# Mutating a minibinder against a Nonlabens spongiae protein

The target was the alkyl hydroperoxide reductase subunit C/thiol specific antioxidant domain-containing protein from Nonlabens spongiae.

Target sequence: MFFFNINKFEELRAEIEAKDKIILTAETFSLTRLDGEEVSVNLHKRDTLLLNFWATWCKPCIEEMLVDDQTSKSKYYISLESLETIKGFMRKHPNINVDTYRLDSIELPFEPKKIPFYPYHLKIYDGKIVK

Starting binder: NEIEYFLEIEASVIEDDDGNRHMILDIAPFARDENGEEEQLEESLSFKFDLNDPEGLKEFVYILRIALKKAGAINRQEIIEFFVKAYEEAKAEQ

Folding the sequences together gives this model.
Amino acid sequence: MFFFNINKFEELRAEIEAKDKIILTAETFSLTRLDGEEVSVNLHKRDTLLLNFWATWCKPCIEEMLVDDQTSKSKYYISLESLETIKGFMRKHPNINVDTYRLDSIELPFEPKKIPFYPYHLKIYDGKIVK
Amino acid sequence: NEIEYFLEIEASVIEDDDGNRHMILDIAPFARDENGEEEQLEESLSFKFDLNDPEGLKEFVYILRIALKKAGAINRQEIIEFFVKAYEEAKAEQ
């Protein structure tokens, strides 16, 4: 039997993240659209930028994407999987209405070059991680 | 008190397009009422461990230990041993 409350779950997330603190290392970076075209993203905009990392194996990520109607211009859903894997997944899930992008893990605009857990959300304003 | 709070921990195996196998660990906080109806309280956390990575089991156990500690589980070692066995069985099938 164990005690649990919501503050303990936030502490779990925080402890995992604290092992390697994420530090932005780039001013811009490029995302790949599903059609193969590249899009440049500027981290130093004075507008809130949301980077939402997902993966095809991440059930909670998919649940989030299913309910998002994507009204924000500065929100990017990013997967580190191959473009073929992402495209195949999106074809099988036509009810997902968000745009998604591929990024190679070595091209992540921060160190360390990994995602600590999924889903992982970064909010960036004027070159700084906020909140 | 009628509400029971618990942590759900689930492990599964997936295979990527290259045939490489991975262990997926999902961790989520739940509440259960007196009628047995369950509600997820917050967004789950998901982790992937490459079964070919020699450090993979160490990372898997590290995450499990933190989760079980935060959940206040008193039988943590027994639960860890259960998941370690599953991890090693999945690795051996490669």

Every structure and binding effect reported here came from computation rather than experiment.

## Round 1: D17H/A67Y/A73W

Binder loop residue D17 hydrogen-bonded to target T85, helical A67 touched target L12, and loop residue A73 had no stable contact. With these mutations, predicted binding went down, so the starting binder remained the template. Y67 still met L12, but neither H17 nor W73 engaged the target. The lost hydrogen bond or the added bulk may have been responsible.

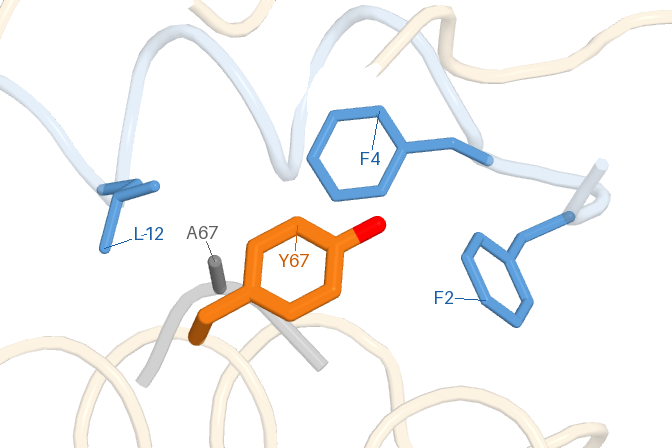
A67Y near target F2, F4 and L12, with the old side chain gray, the new one orange and target residues blue. Each close-up shows one of several predicted models, with close polar atoms joined by dashes; only those that persist from model to model count as bonds in the text.

## Round 2: L7A

L7, in the binder's first strand, lay against target F4 and F9. Benchmarked against the template, L7A ranked lower for predicted binding. Alanine touched I6 and F4, adding a backbone hydrogen bond to the latter, but lost F9. Contacts elsewhere also shifted, and leucine's reach into this aromatic patch probably mattered.

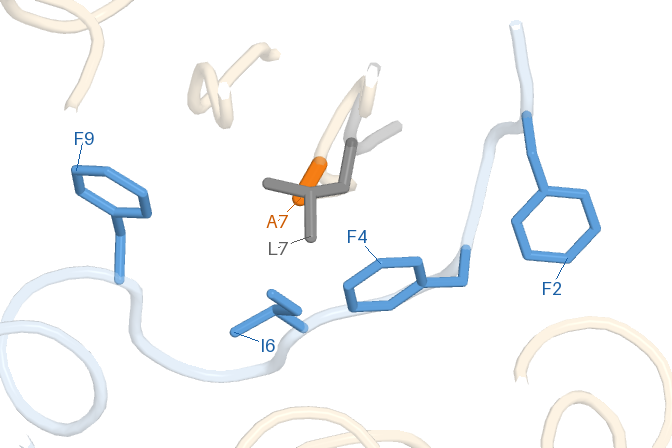
L7A with target F2, F4, I6 and F9.

## Round 3: L45M/K58S/I66L

Binder strand residue L45 sat among target F9, L12, R13 and F117. In the first helix, I66 touched target L12 and E15, while K58 had no lasting contact. With the mutations in place, modelled binding rose, and this became the template. M45 additionally reached target I16, L66 kept the same partners, and S58 stayed unengaged. Flexible methionine may have filled the hydrophobic site better, although its effect was not isolated.

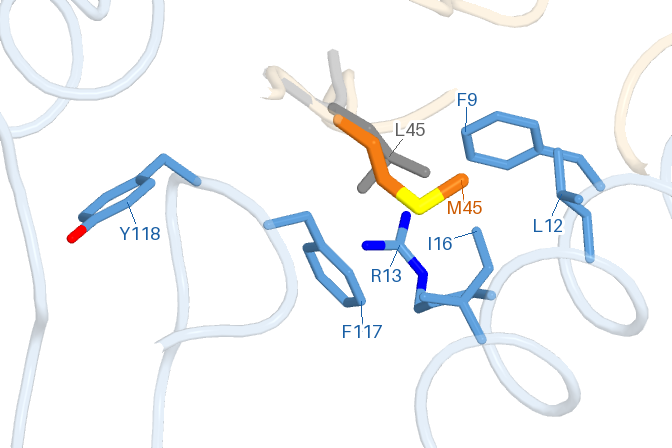
L45M among target F9, L12, R13, I16, F117 and Y118.

## Round 4: Y5H/P29L/A71E

Binder strand residues Y5 and P29 and helical A71 all touched target F4; P29 also met I6 and F9, and A71 met F2. Calculations indicated that the mutations disfavored complex formation. H5 kept a backbone hydrogen bond to F4 but leaned on I6 instead, L29 lost F4, and E71 lost F2. Thinner packing and a charge beside phenylalanine were plausible costs.

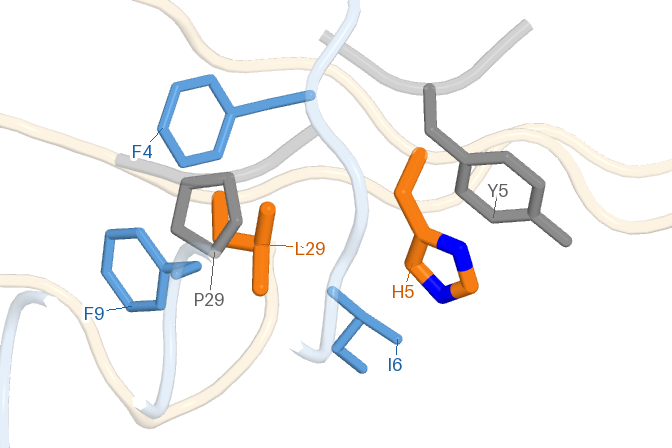
Y5H and P29L with target F4, I6 and F9.

## Round 5: I27V

I27, in the binder's second strand, only grazed target F9 and L12. In a word, the prediction was neutral, and the template stood. Valine grazed the same residues, suggesting that the removed methyl group had contributed little.

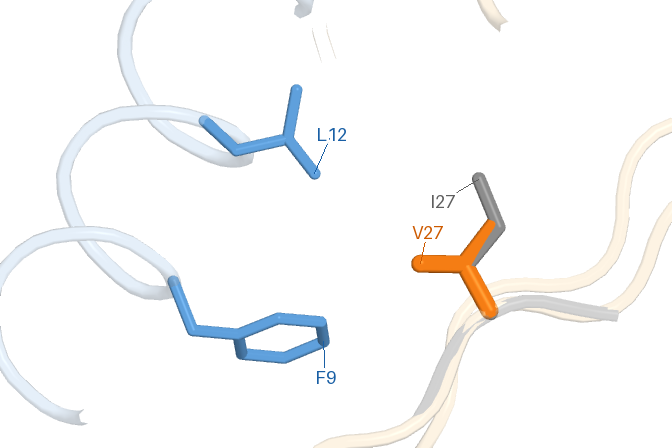
I27V beside target F9 and L12.

## Round 6: I27V/A28E/P29V

Along that strand, I27 brushed target F9 and L12, A28 brushed F9, and P29 rested on F4, I6 and F9. The mutant was predicted to bind more loosely. V27 settled against F9, E28 skimmed target K59, and V29 lost I6, as did binder L41 and E42. Since I27V alone was neutral, the other mutations were likelier causes.

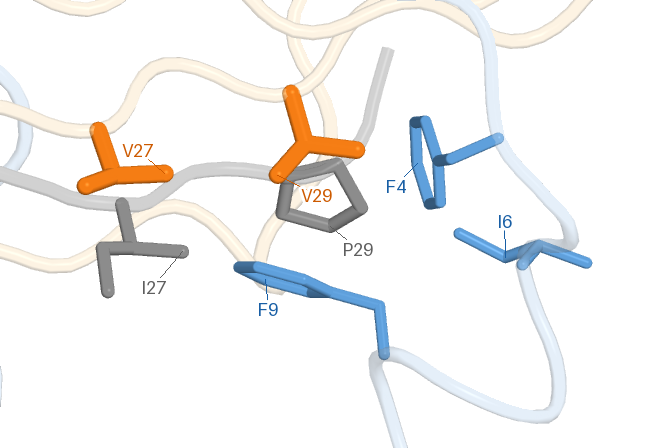
P29V and I27V near target F4, I6 and F9, with the old binder overlaid on the new pose.

## Round 7: Y62M

Y62, in the binder's first helix, leaned on target K19. Predicted binding stayed put, and the mutation was not kept. Methionine also met K19, so a nonpolar chain apparently served as well as a ring.

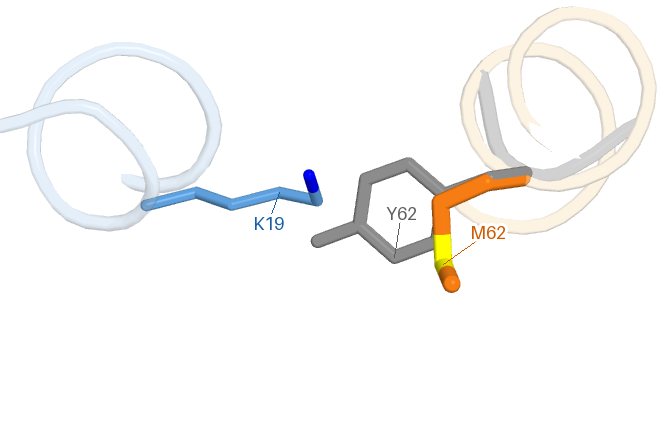
Y62M beside target K19.

## Round 8: A73K

Binder loop residue A73 touched target F2 in this template. The variant ranked about equally for computed binding and was set aside. Lysine found no stable partner, suggesting that the F2 contact was dispensable.

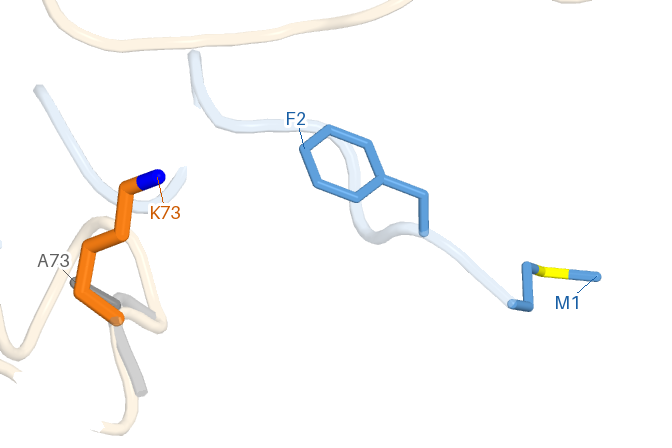
A73K near target M1 and F2.

## Round 9: S44A

Binder loop residue S44 made only glancing contact with target P60, Y118 and P119. With alanine in place, predicted binding rose, and the template was updated. A44 nestled against P60, whose nonpolar ring plausibly suited a methyl group better than a hydroxyl. The gain came despite binder L68 and A71 leaving target F2, and Y5 losing its backbone hydrogen bond to target F4.

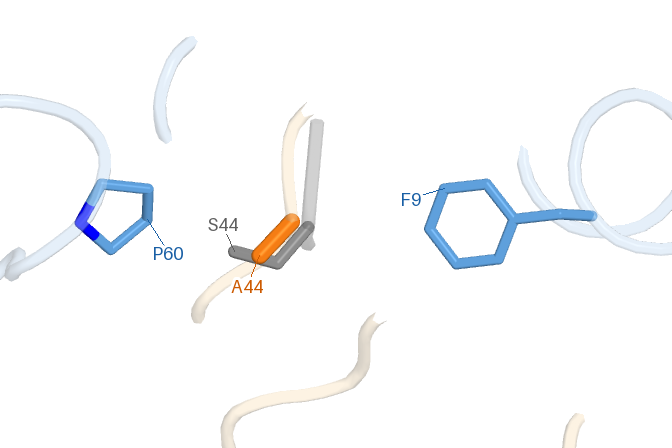
S44A with target F9 and P60.

## Round 10: I27V/I74E

Binder I27 still skimmed target F9 and L12, while loop residue I74 had no persistent contact. Calculations indicated that the pair was roughly neutral toward complex formation, leaving the template unchanged. V27 remained marginal and E74 unengaged, which probably explained the indifference.

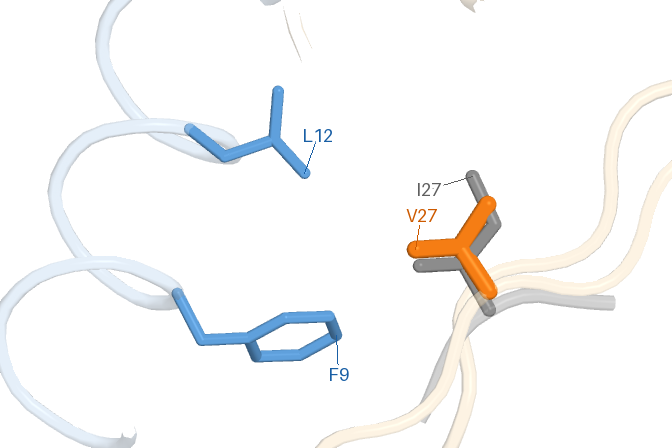
I27V next to target F9 and L12.

## Round 11: I14V/P29L

In the binder's strands, I14 contacted target W57 and P29 contacted target F9. The predicted verdict was worse. V14 kept W57 and L29 added F4 and I6, but binder E42 lost its salt bridge to target R13, which formed a backbone-mediated hydrogen bond with binder E43. Replacing proline may have disturbed that loop, though I14V could also have contributed.

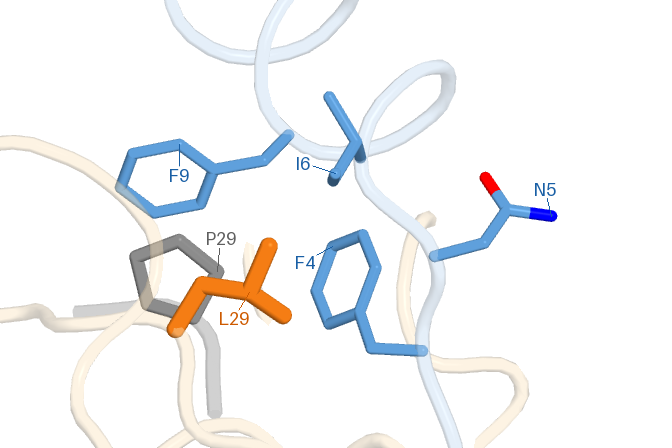
P29L with target F4, N5, I6 and F9.

## Round 12: E8R

E8, in the binder's first strand, had no steady partner on the target. The mutant was predicted to bind about as tightly and was not adopted. Arginine also made no contact, so the charge reversal was presumably too remote to matter.

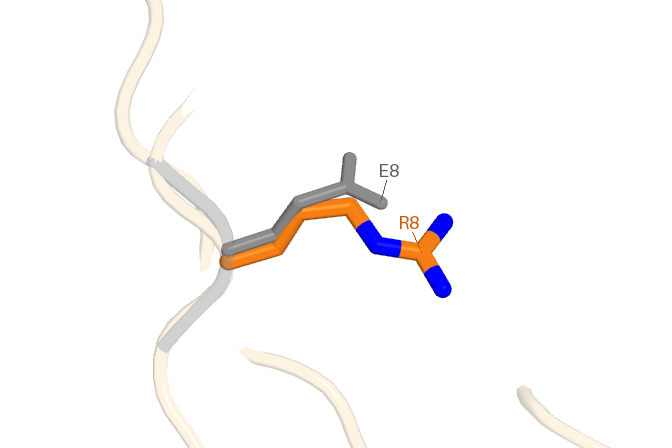
E8R, with no target residue near enough to draw.

## Round 13: K70Y/F82K

K70, in the binder's first helix, touched target E11 and L12 and formed salt bridges with E11 and E15. F82, in the second helix, had no stable contact. Predicted binding went up, giving a new template. Y70 spread across K8, E11, L12 and E15 and hydrogen-bonded to E15, while binder K69 took up a salt bridge to E15. K82 stayed unengaged, so tyrosine's broad ring and hydroxyl were the likelier explanation, though untested alone.

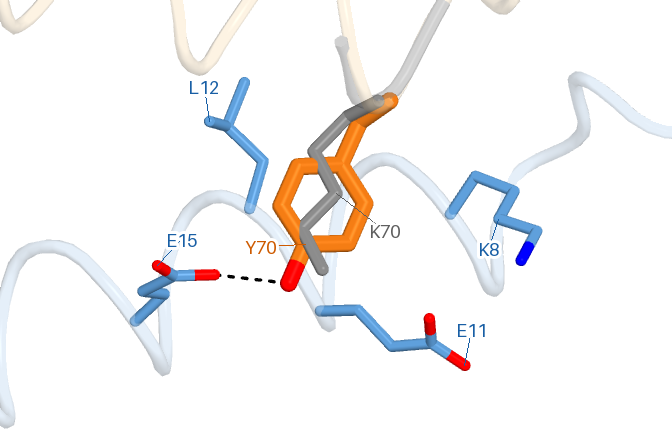
K70Y with target K8, E11, L12 and E15.

## Round 14: I27L/P29F/A71F

Binder I27 grazed target F9 and L12, P29 covered F4, I6 and F9, and A71 brushed F4. Against the template, the variant ranked lower for modelled binding. All the new side chains met F9, and F29 and F71 also reached target K8. However, binder L7 lost target F4, S46 stopped packing against target Y118, and E42 lost its salt bridge to target R13. The larger residues may have displaced established contacts.

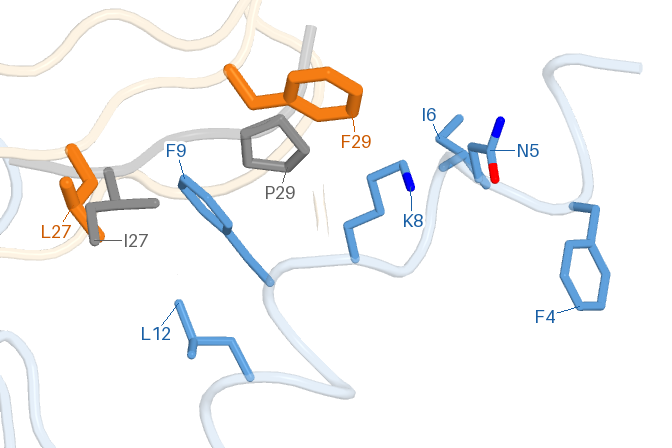
P29F and I27L with target F4, N5, I6, K8, F9 and L12.

## Round 15: P29V

Binder P29 lay against target F4, I6 and F9. With valine in place, predicted binding fell. V29 kept those partners, yet the salt bridge between binder E42 and target R13 disappeared. Every variant replacing P29 had fared worse, and this lone mutation suggested that proline's constrained shape helped position the nearby loop.

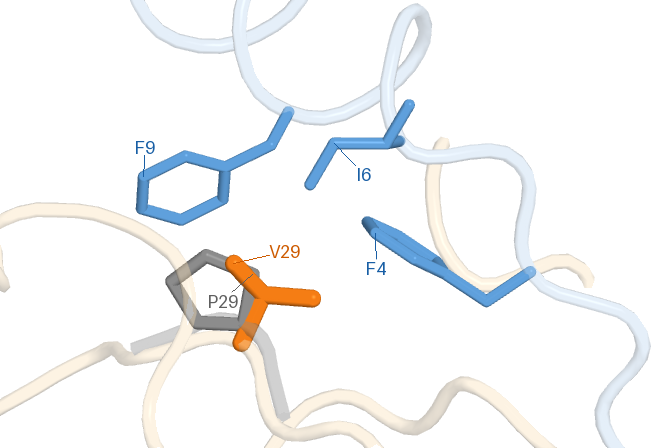
P29V against target F4, I6 and F9.

## Round 16: K69L

Helical binder residue K69 formed a salt bridge with target E15. Calculations indicated little effect on complex formation, so lysine stayed. L69 made no stable contact, implying that the salt bridge added little.

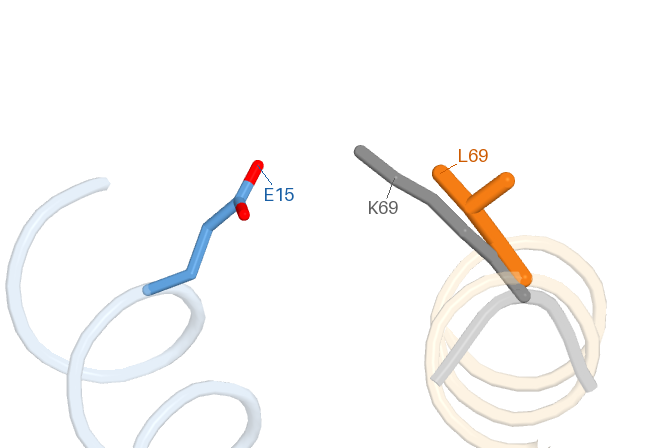
K69L near target E15.

## The final template

The best design came from round 13 and carried S44A/L45M/K58S/I66L/K70Y/F82K. It was predicted to bind far better than the starting binder, with a confidently modelled interface.

Final binder: NEIEYFLEIEASVIEDDDGNRHMILDIAPFARDENGEEEQLEEAMSFKFDLNDPEGLSEFVYILRLALKYAGAINRQEIIEKFVKAYEEAKAEQ

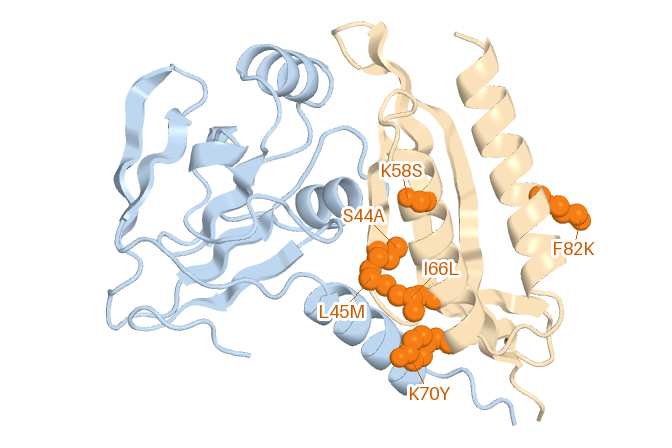
The final complex, with the target pale blue, the binder pale orange and mutated side chains as orange spheres.

## What the predictions favored

The predictions favored nonpolar coverage of target F4, I6, F9, L12, I16 and F117. On the binder, this meant leucine at 7, proline at 29 and small, nonpolar alanine at 44 against target P60. Methionine at 45, leucine at 66 and tyrosine at 70 also belonged to improved designs, though each arrived with other mutations.

The final model also retained binder I14, I24 and K48 against target W57, F47 against target I16 and F117, and polar links from D17, E42 and S46 to target T85, R13 and Y118, respectively. Their individual worth was not tested.

Binder positions 8, 62, 69, 73 and 74 tolerated some change, as did 27 with valine. The predictions argued against shrinking L7 or replacing P29 and, less directly, against bulky or charged additions around target F4 and F9.